Side-chain replacements at a nanobody interface with a PAS domain

Target, a PAS domain-containing protein from an unclassified Rhizobium: MSMSNTNFAAILKGMPQPYLVLDTDLMIVGASDAYLALTDRSLADIVGQNILVAFPENPDAEGTVEQGPLEVSLRHVIETGKPHEMAVIQYDIPQPGGRFTQKFWTPVHTPVLGDDGEIEYIIQNPMDVTESVLKAKEADAVFA

Starting nanobody: EVQLVESGGGLVQAGGSLRLSCVASGIDLDDRAIAWYRQPPGNERDWVATIYKTSSNVADSVKGRFTVSRDNAKNTLYLQMNSLEPEDTATYYCWDYYSRIWGQGTLVTVSS

Predicted starting complex, target first:
């Protein structure tokens, strides 16, 4: 079966899980509809942008690392060619006015290798765990 | 060490324009994702604009009015603000995503 005639753009769009596809410059090349719904974005607004530009960081969020953990994970995948499953991170989503909504995620970054074994793309699969994190924090605060 | 110094703020009437500057030292802006944020009086900081290499974006509320750019030779980030509204009144900050260093801010007041 020839893969060259398959509409992979439509397949990606229709995948039931949230996926974002980046090239090795971290430029957004595609996303599933589930990802766009999860992040409240349209493909036209984000495709062709660097992920850090399309998804600006909330500088007032908790987490005091010198580098953003999202970028560190993506760079690690590029360097090693190996998948990386992140621990829970906070990465807030901006609203139209620029105000951030608090969000927590467990992203998985997976390299897509070419025939020569060189990395060509990265797939991001985030899971929104905000409700679980906030419920756990409420439980801890009650018993403190 | 890393320093970011904003300037260009001031008092302006609604409909006016201002150009903010953020001069960086201790880092090279052409290798950085760097951004403008603003803090309206008594509120949290809001994202305004980000630039990284040739990629840039602004918040929906300022699209068509604000433009982010940089001059790598001067190691300076700019925010061109046109058609200013009273709701744009805030202290404007630049922020380096990597070092996580803030500038001291520059106040923009838009009068009706």
């Amino acid at each position: 079966m020839s893969m060259s005639n398959t509409n992979f753009a439509a397949i990606l769009k229709g995948m039931p899980q949230p996926y974002l596809v980046l090239d090795t410059d971290l430029m957004i090349v595609g996303a599933s509809d589930a990802y766009l719904a999860l992040t409240d974005r349209s493909l036209a607004d984000i495709v062709g942008q660097n992920i850090l530009v399309a998804f600006p960081e909330n500088p007032d969020a908790e987490g005091t690392v010198e580098q953003g953990p999202l970028e560190v994970s993506l760079r690690h995948v590029i360097e090693t060619g190996k998948p990386h499953e992140m621990a829970v991170i906070q990465y807030d989503i901006p609203q139209p006015g620029g105000r951030f909504t608090q969000k927590f995620w467990t992203p998985v970054h997976t390299p897509v290798l070419g025939d020569d074994g060189e990395i060509e793309y990265i797939i991001q699969n985030p899971m929104d765990v905000t409700e679980s994190v906030l419920k756990a924090k409420e439980a801890d605060a009650v018993f403190a | 060490e890393v320093q970011l110094v904003e300037s260009g703020g001031g008092l302006v009437q609604a409909g006016g324009s201002l150009r903010l500057s953020c001069v960086a030292s201790g880092i090279d802006l052409d290798d950085r994702a760097i951004a403008w944020y603003r803090q309206p009086p008594g509120n949290e900081r809001d994202w305004v604009a980000t630039i990284y290499k040739t990629s840039s974006n602004v918040a929906d509320s300022v699209k068509g009015r604000f433009t982010v750019s940089r001059d790598n030779a001067k190691n300076t980030l700019y925010l061109q603000m046109n058609s200013l509204e009273p709701e744009d009144t805030a202290t404007y900050y630049c922020w380096d995503y990597y070092s996580r260093i803030w500038g001291q801010g520059t106040l923009v007041t838009v009068s009706s």

Residues are numbered sequentially along each chain, not by an antibody scheme. The target offers a short helical patch at Leu52 and Val53, an acidic loop around Glu57, and a turn from Pro96 to Phe100. The nanobody meets the patch mainly with CDR2, the acidic loop with CDR3 and framework, and the turn largely with framework. All structures and binding outcomes here come from computation, and none has been measured.

Each design modifies the baseline, the best nanobody so far. Replacements always refer to the binder.

1. S56W, Y97R and R100Y together rank about the same as the starting baseline and are not kept. In CDR3, Arg97 forms salt bridges with target Glu57 and Glu71, while Tyr100 gives up the old arginine's bridge to Glu57 and hydrogen bond to the target Val65 backbone. Gain and loss may cancel. Trp56 in CDR2 only grazes the target.

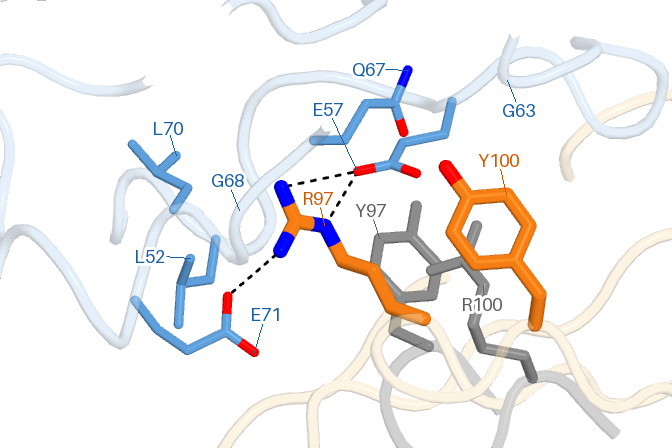
Y97R and R100Y near target Glu57, Gln67 and Glu71, with old side chains gray, new ones orange and target residues blue. Here and below, any dashes link polar atoms that lie close in one sampled model; the text follows the consensus of the predictions, so the two can differ.

2. A59L with R100T is predicted to weaken binding greatly, leaving no reliable pose. Binder Ala59 lies at the edge of the target's turn, where leucine might crowd it, and threonine cannot reproduce Arg100's salt bridge to target Glu57.

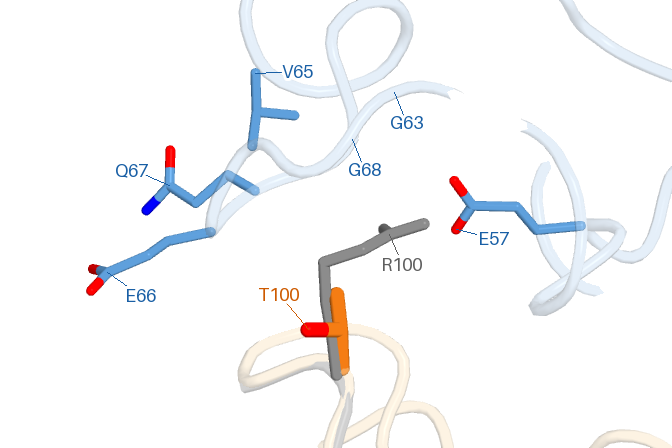
R100T, laid onto the baseline pose, near target Glu57, Val65 and Glu66.

3. T50R with Y97S ranks far worse, and its placement is uncertain. Binder Thr50 rests against target Val53, a nonpolar setting that may not suit a long, charged side chain. Serine also removes the ring that Tyr97 lays against target Leu52 and Glu57.

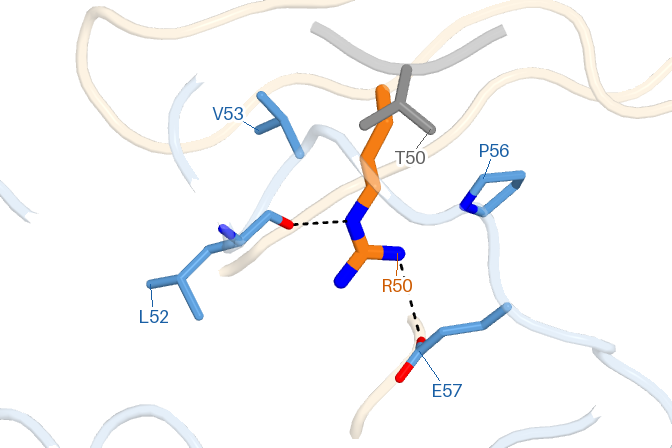
T50R near target Leu52, Val53 and Pro56.

4. I51M with Y52W is expected to give a much weaker binder. Binder Tyr52 contacts target Asn50 and Leu52 and hydrogen-bonds to Arg75; tryptophan keeps only the Asn50 contact, perhaps because its larger ring fits poorly. Position 51 remains marginal to the interface.

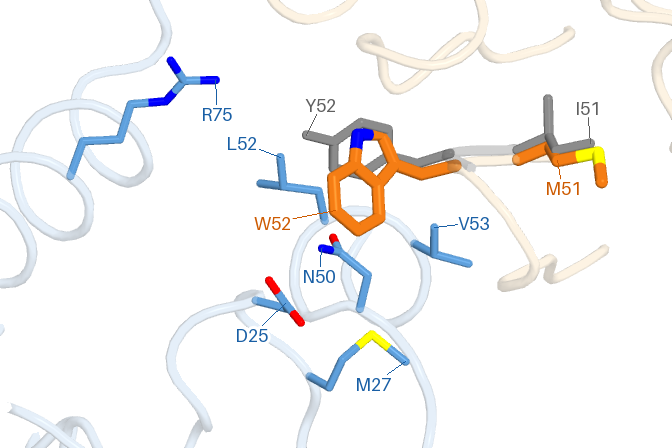
Y52W and I51M near target Asn50, Leu52, Val53 and Arg75.

5. T50R, N57R and Y98A rank far worse, with no dependable pose. Arginine again replaces the small threonine beside target Val53, another displaces the asparagine against target Gln49, and alanine cannot make Tyr98's hydrogen bond to target Gln67. Their effects cannot be separated.

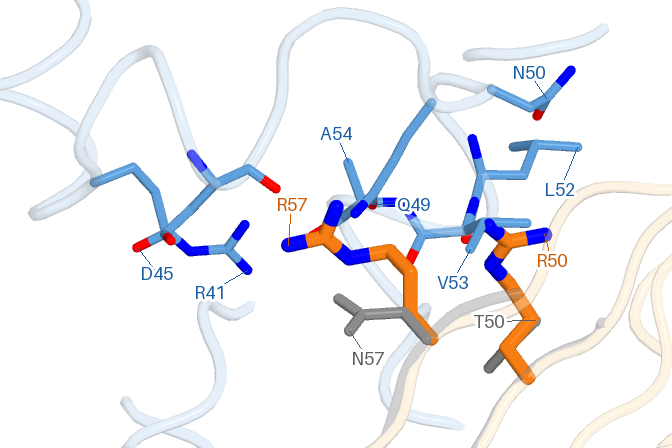
T50R and N57R, laid onto the baseline pose, near target Arg41, Gln49 and Val53.

6. A large loss of binding is predicted for T50G, N57D and Y97F, which cannot be placed with confidence. Glycine removes the side chain touching target Val53, aspartate puts a charge beside target Gln49, and phenylalanine lacks the hydroxyl that presumably bonds Tyr97 to the target Glu57 backbone.

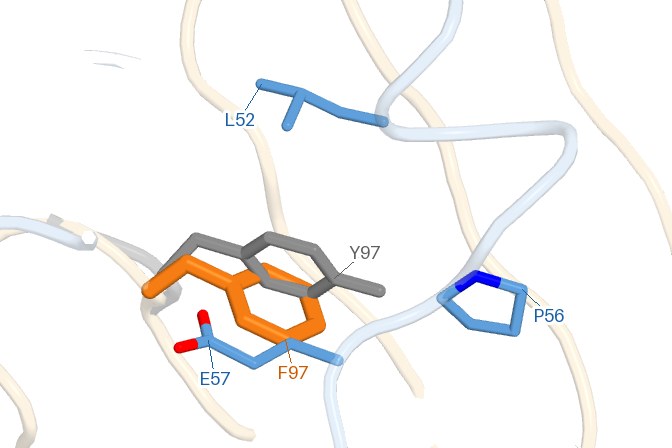
Y97F, laid onto the baseline pose, near target Leu52, Pro56 and Glu57.

7. Y52L with Y97R is predicted to strengthen binding and becomes the baseline. Arg97 still lies against target Leu52, but now bridges Glu57 and Glu71 and hydrogen-bonds to target Tyr91. Unlike in design 1, binder Arg100 remains, so two arginines face the acidic region. This plausibly outweighs the Arg75 hydrogen bond lost with Y52L, although neither replacement is tested alone.

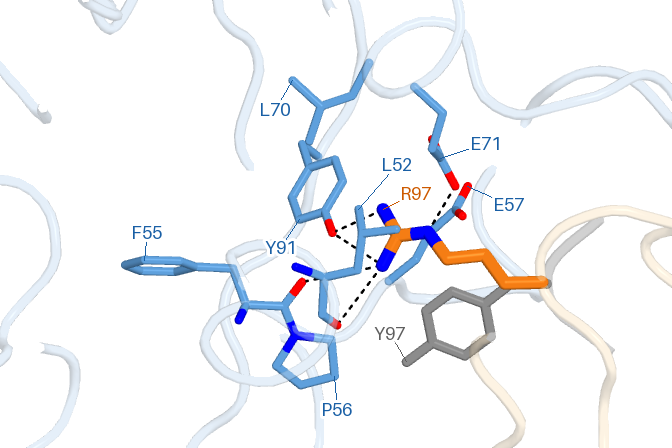
Y97R near target Leu52, Glu57, Glu71 and Tyr91.

8. S56L, R97V and Y98I rank far worse. Short, uncharged Val97 loses both salt bridges, and Ile98 loses the hydrogen bond to target Gln67. Leu56 preserves the backbone hydrogen bond to target Gln49, which points to CDR3 as the likelier cause.

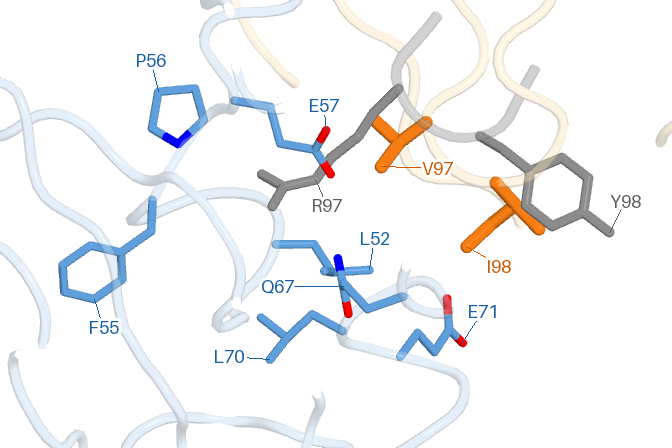
R97V and Y98I near target Glu57, Gln67 and Glu71.

9. R97H with Y98L is expected to make a far weaker binder. Histidine hydrogen-bonds to target Glu57 but forms neither salt bridge, consistent with its shorter reach and usually neutral ring. Leu98 touches target Gln67 without hydrogen-bonding to it.

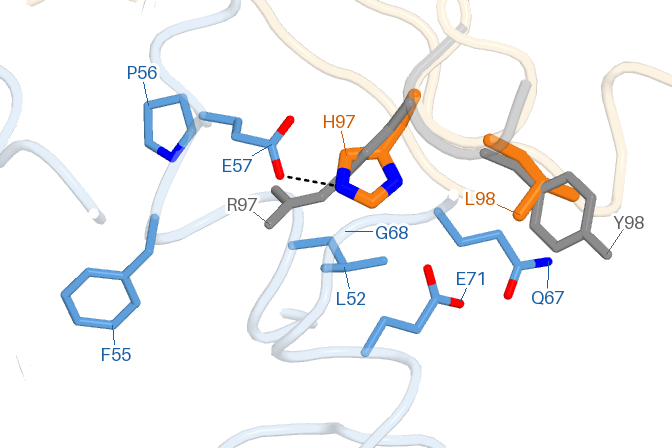
R97H and Y98L near target Glu57, Gln67 and Glu71.

10. I34L, R97K and Y98A are predicted to weaken binding sharply. Lys97 retains the bridge to target Glu57 but loses Glu71 and Tyr91, suggesting that a single amino group cannot match arginine's broad guanidinium. Ala98 leaves target Gln67, position 34 has no steady contact either way, and several framework contacts with the target's turn disappear.

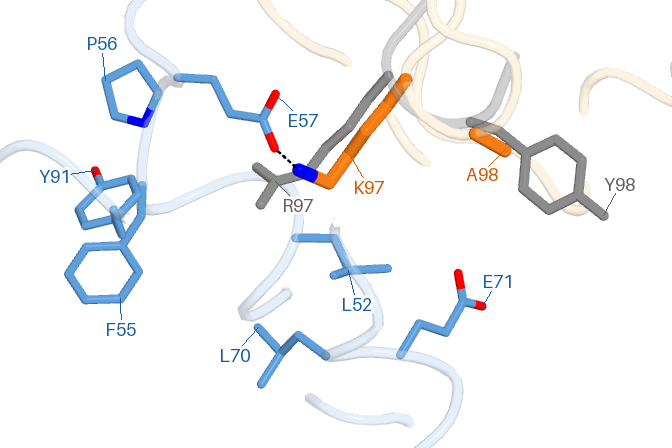
R97K and Y98A near target Glu57, Glu71 and Tyr91.

11. K53N with Y98K ranks better, and both are carried forward. Neither new residue contacts the target steadily, and Tyr98's hydrogen bond to target Gln67 is lost, so that bond appears dispensable. Moving a positive charge from CDR2 toward the acidic loop might help, but the contacts do not explain the gain.

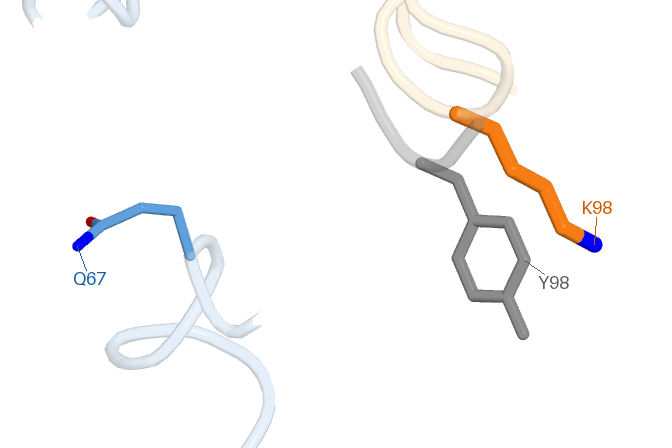
Y98K near target Gln67.

12. T54S with R97Y ranks far worse. The restored tyrosine hydrogen-bonds to the target Glu57 backbone but forfeits the salt bridges to Glu57 and Glu71. Since binder position 54 makes no steady contact in either form, losing arginine is the more probable cause.

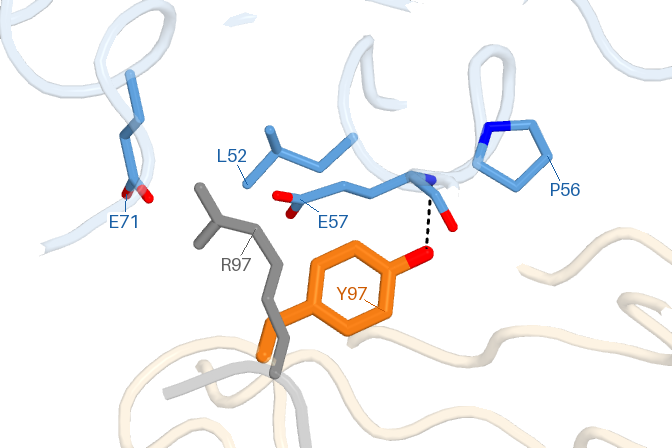
R97Y near target Leu52, Glu57 and Glu71.

13. I51P with S55V is predicted to weaken binding severely, and no convincing pose emerges. Binder Ser55 hydrogen-bonds to the target Asn50 backbone and sits against Val53. Valine has no hydroxyl to offer, while proline could distort the strand leading into the CDR2 tip.

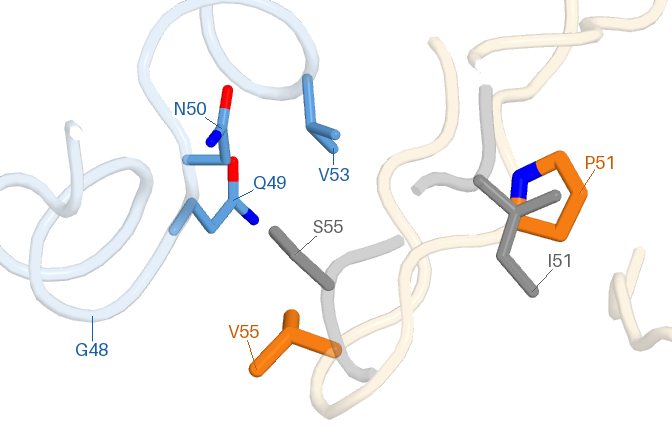
S55V and I51P, laid onto the baseline pose, near target Gln49, Asn50 and Val53.

14. S56I with R97K is expected to give a weaker binder. Lysine again bridges target Glu57 but not Glu71, and Ile56 loses the backbone hydrogen bond to target Gln49. The pose shifts, bringing binder Glu44 near target Asp60, where like charges may repel.

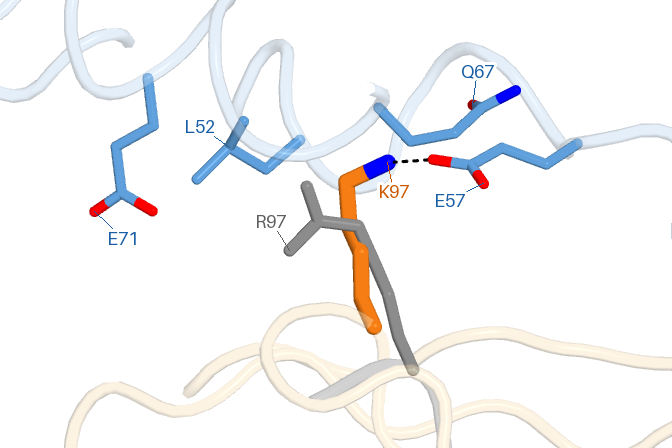
R97K near target Leu52, Glu57 and Glu71.

15. A33L, S56Q and N57Q are predicted to strengthen binding, giving a new baseline. In CDR1, Leu33 reaches target Leu52, which Ala33 no longer holds steadily in the preceding baseline; Arg97 loses its own contact there. Gln57, one methylene longer than asparagine, trades a hydrogen bond to the target Val53 backbone for bonds to target Arg41 and the Asp45 backbone, and adds contact with Ala54. Gln56 keeps the backbone bond to target Gln49. Greater reach at 33 and 57 may account for the gain, but the credit cannot be divided.

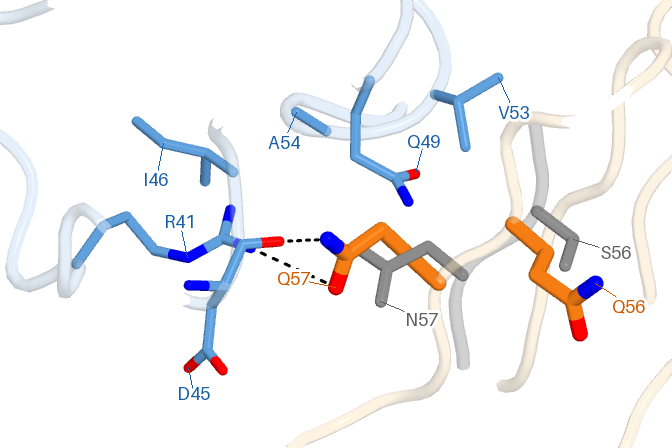
N57Q and S56Q near target Arg41, Asp45, Gln49 and Ala54.

16. L52N with R100Y ranks far worse and lacks a trustworthy pose. Asparagine replaces the nonpolar binder Leu52 that lies against target Asn50 and Val53. Tyrosine removes Arg100's charge beside target Glu57, this time without the new salt bridges that accompany it in design 1.

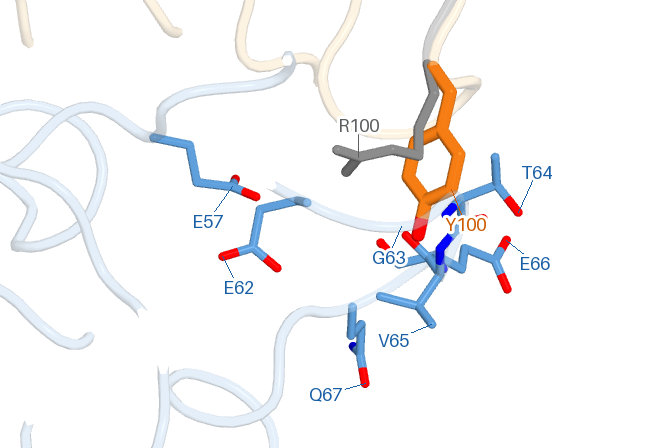
R100Y, laid onto the baseline pose, near target Glu57, Val65 and Glu66.

17. Binding is predicted to weaken greatly with I51L and S55G, and the pose is unresolved. Glycine removes the serine side chain nestled among target Gln49, Asn50 and Val53. As in design 13, position 51 changes too, so the case for Ser55 remains an inference.

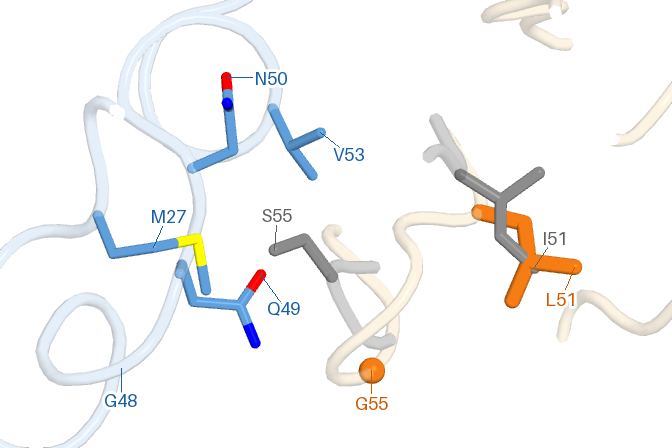
S55G and I51L, laid onto the baseline pose, near target Gln49, Asn50 and Val53.

18. L33Q, I51T and L52M are expected to yield a much weaker binder. Gln33 gains a hydrogen bond to the target Leu52 backbone, but Met52 loses target Val53 and binder Gln57 loses target Gln49. Poorer nonpolar packing may be responsible, or Thr51 may support CDR2 less well than isoleucine.

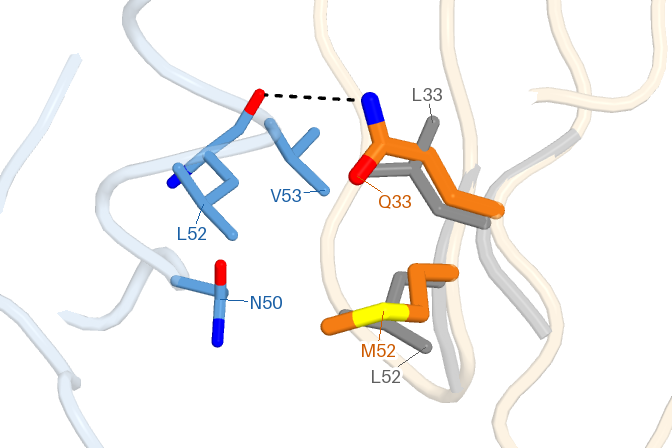
L52M and L33Q near target Asn50, Leu52 and Val53.

The best nanobody is design 15, which carries A33L, Y52L, K53N, S56Q, N57Q, Y97R and Y98K. It ranks far better than the start and has a confidently predicted interface.

Final nanobody: EVQLVESGGGLVQAGGSLRLSCVASGIDLDDRLIAWYRQPPGNERDWVATILNTSQQVADSVKGRFTVSRDNAKNTLYLQMNSLEPEDTATYYCWDRKSRIWGQGTLVTVSS

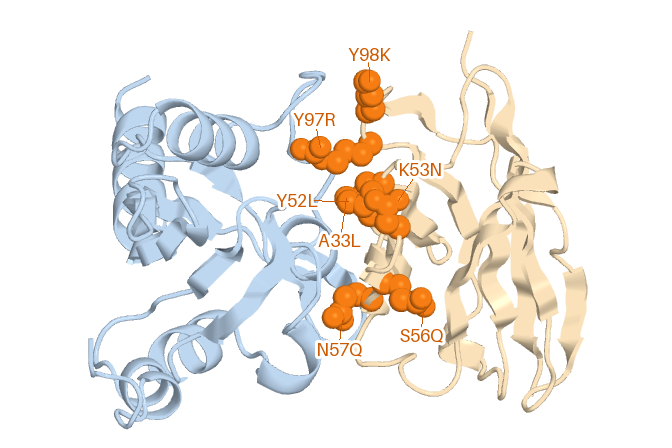
The final complex, with the target pale blue, the binder pale orange and side chains that differ from the start as orange spheres.

For this target, the predictions favor arginine at binder positions 97 and 100, the first spanning target Glu57 and Glu71 and the second engaging Glu57 and the Val65 backbone. At the helical patch they favor leucines at 33 and 52 and a compact threonine at 50. Beside it, they favor a small hydrogen-bonding serine at 55 and a longer glutamine at 57. Binder Tyr37, Trp47, Trp95 and Trp102 provide aromatic packing against the target's loops and turn, and binder Asp46 pairs with target Arg99, though none of these is varied.

The predictions disfavor designs that replace Arg97, even with lysine, strip the charge from 100, put arginine or glycine at 50, put tryptophan at 52, or disturb Ile51 and Ser55. Because every design combines replacements, these preferences are firmer for the combinations than for any single residue.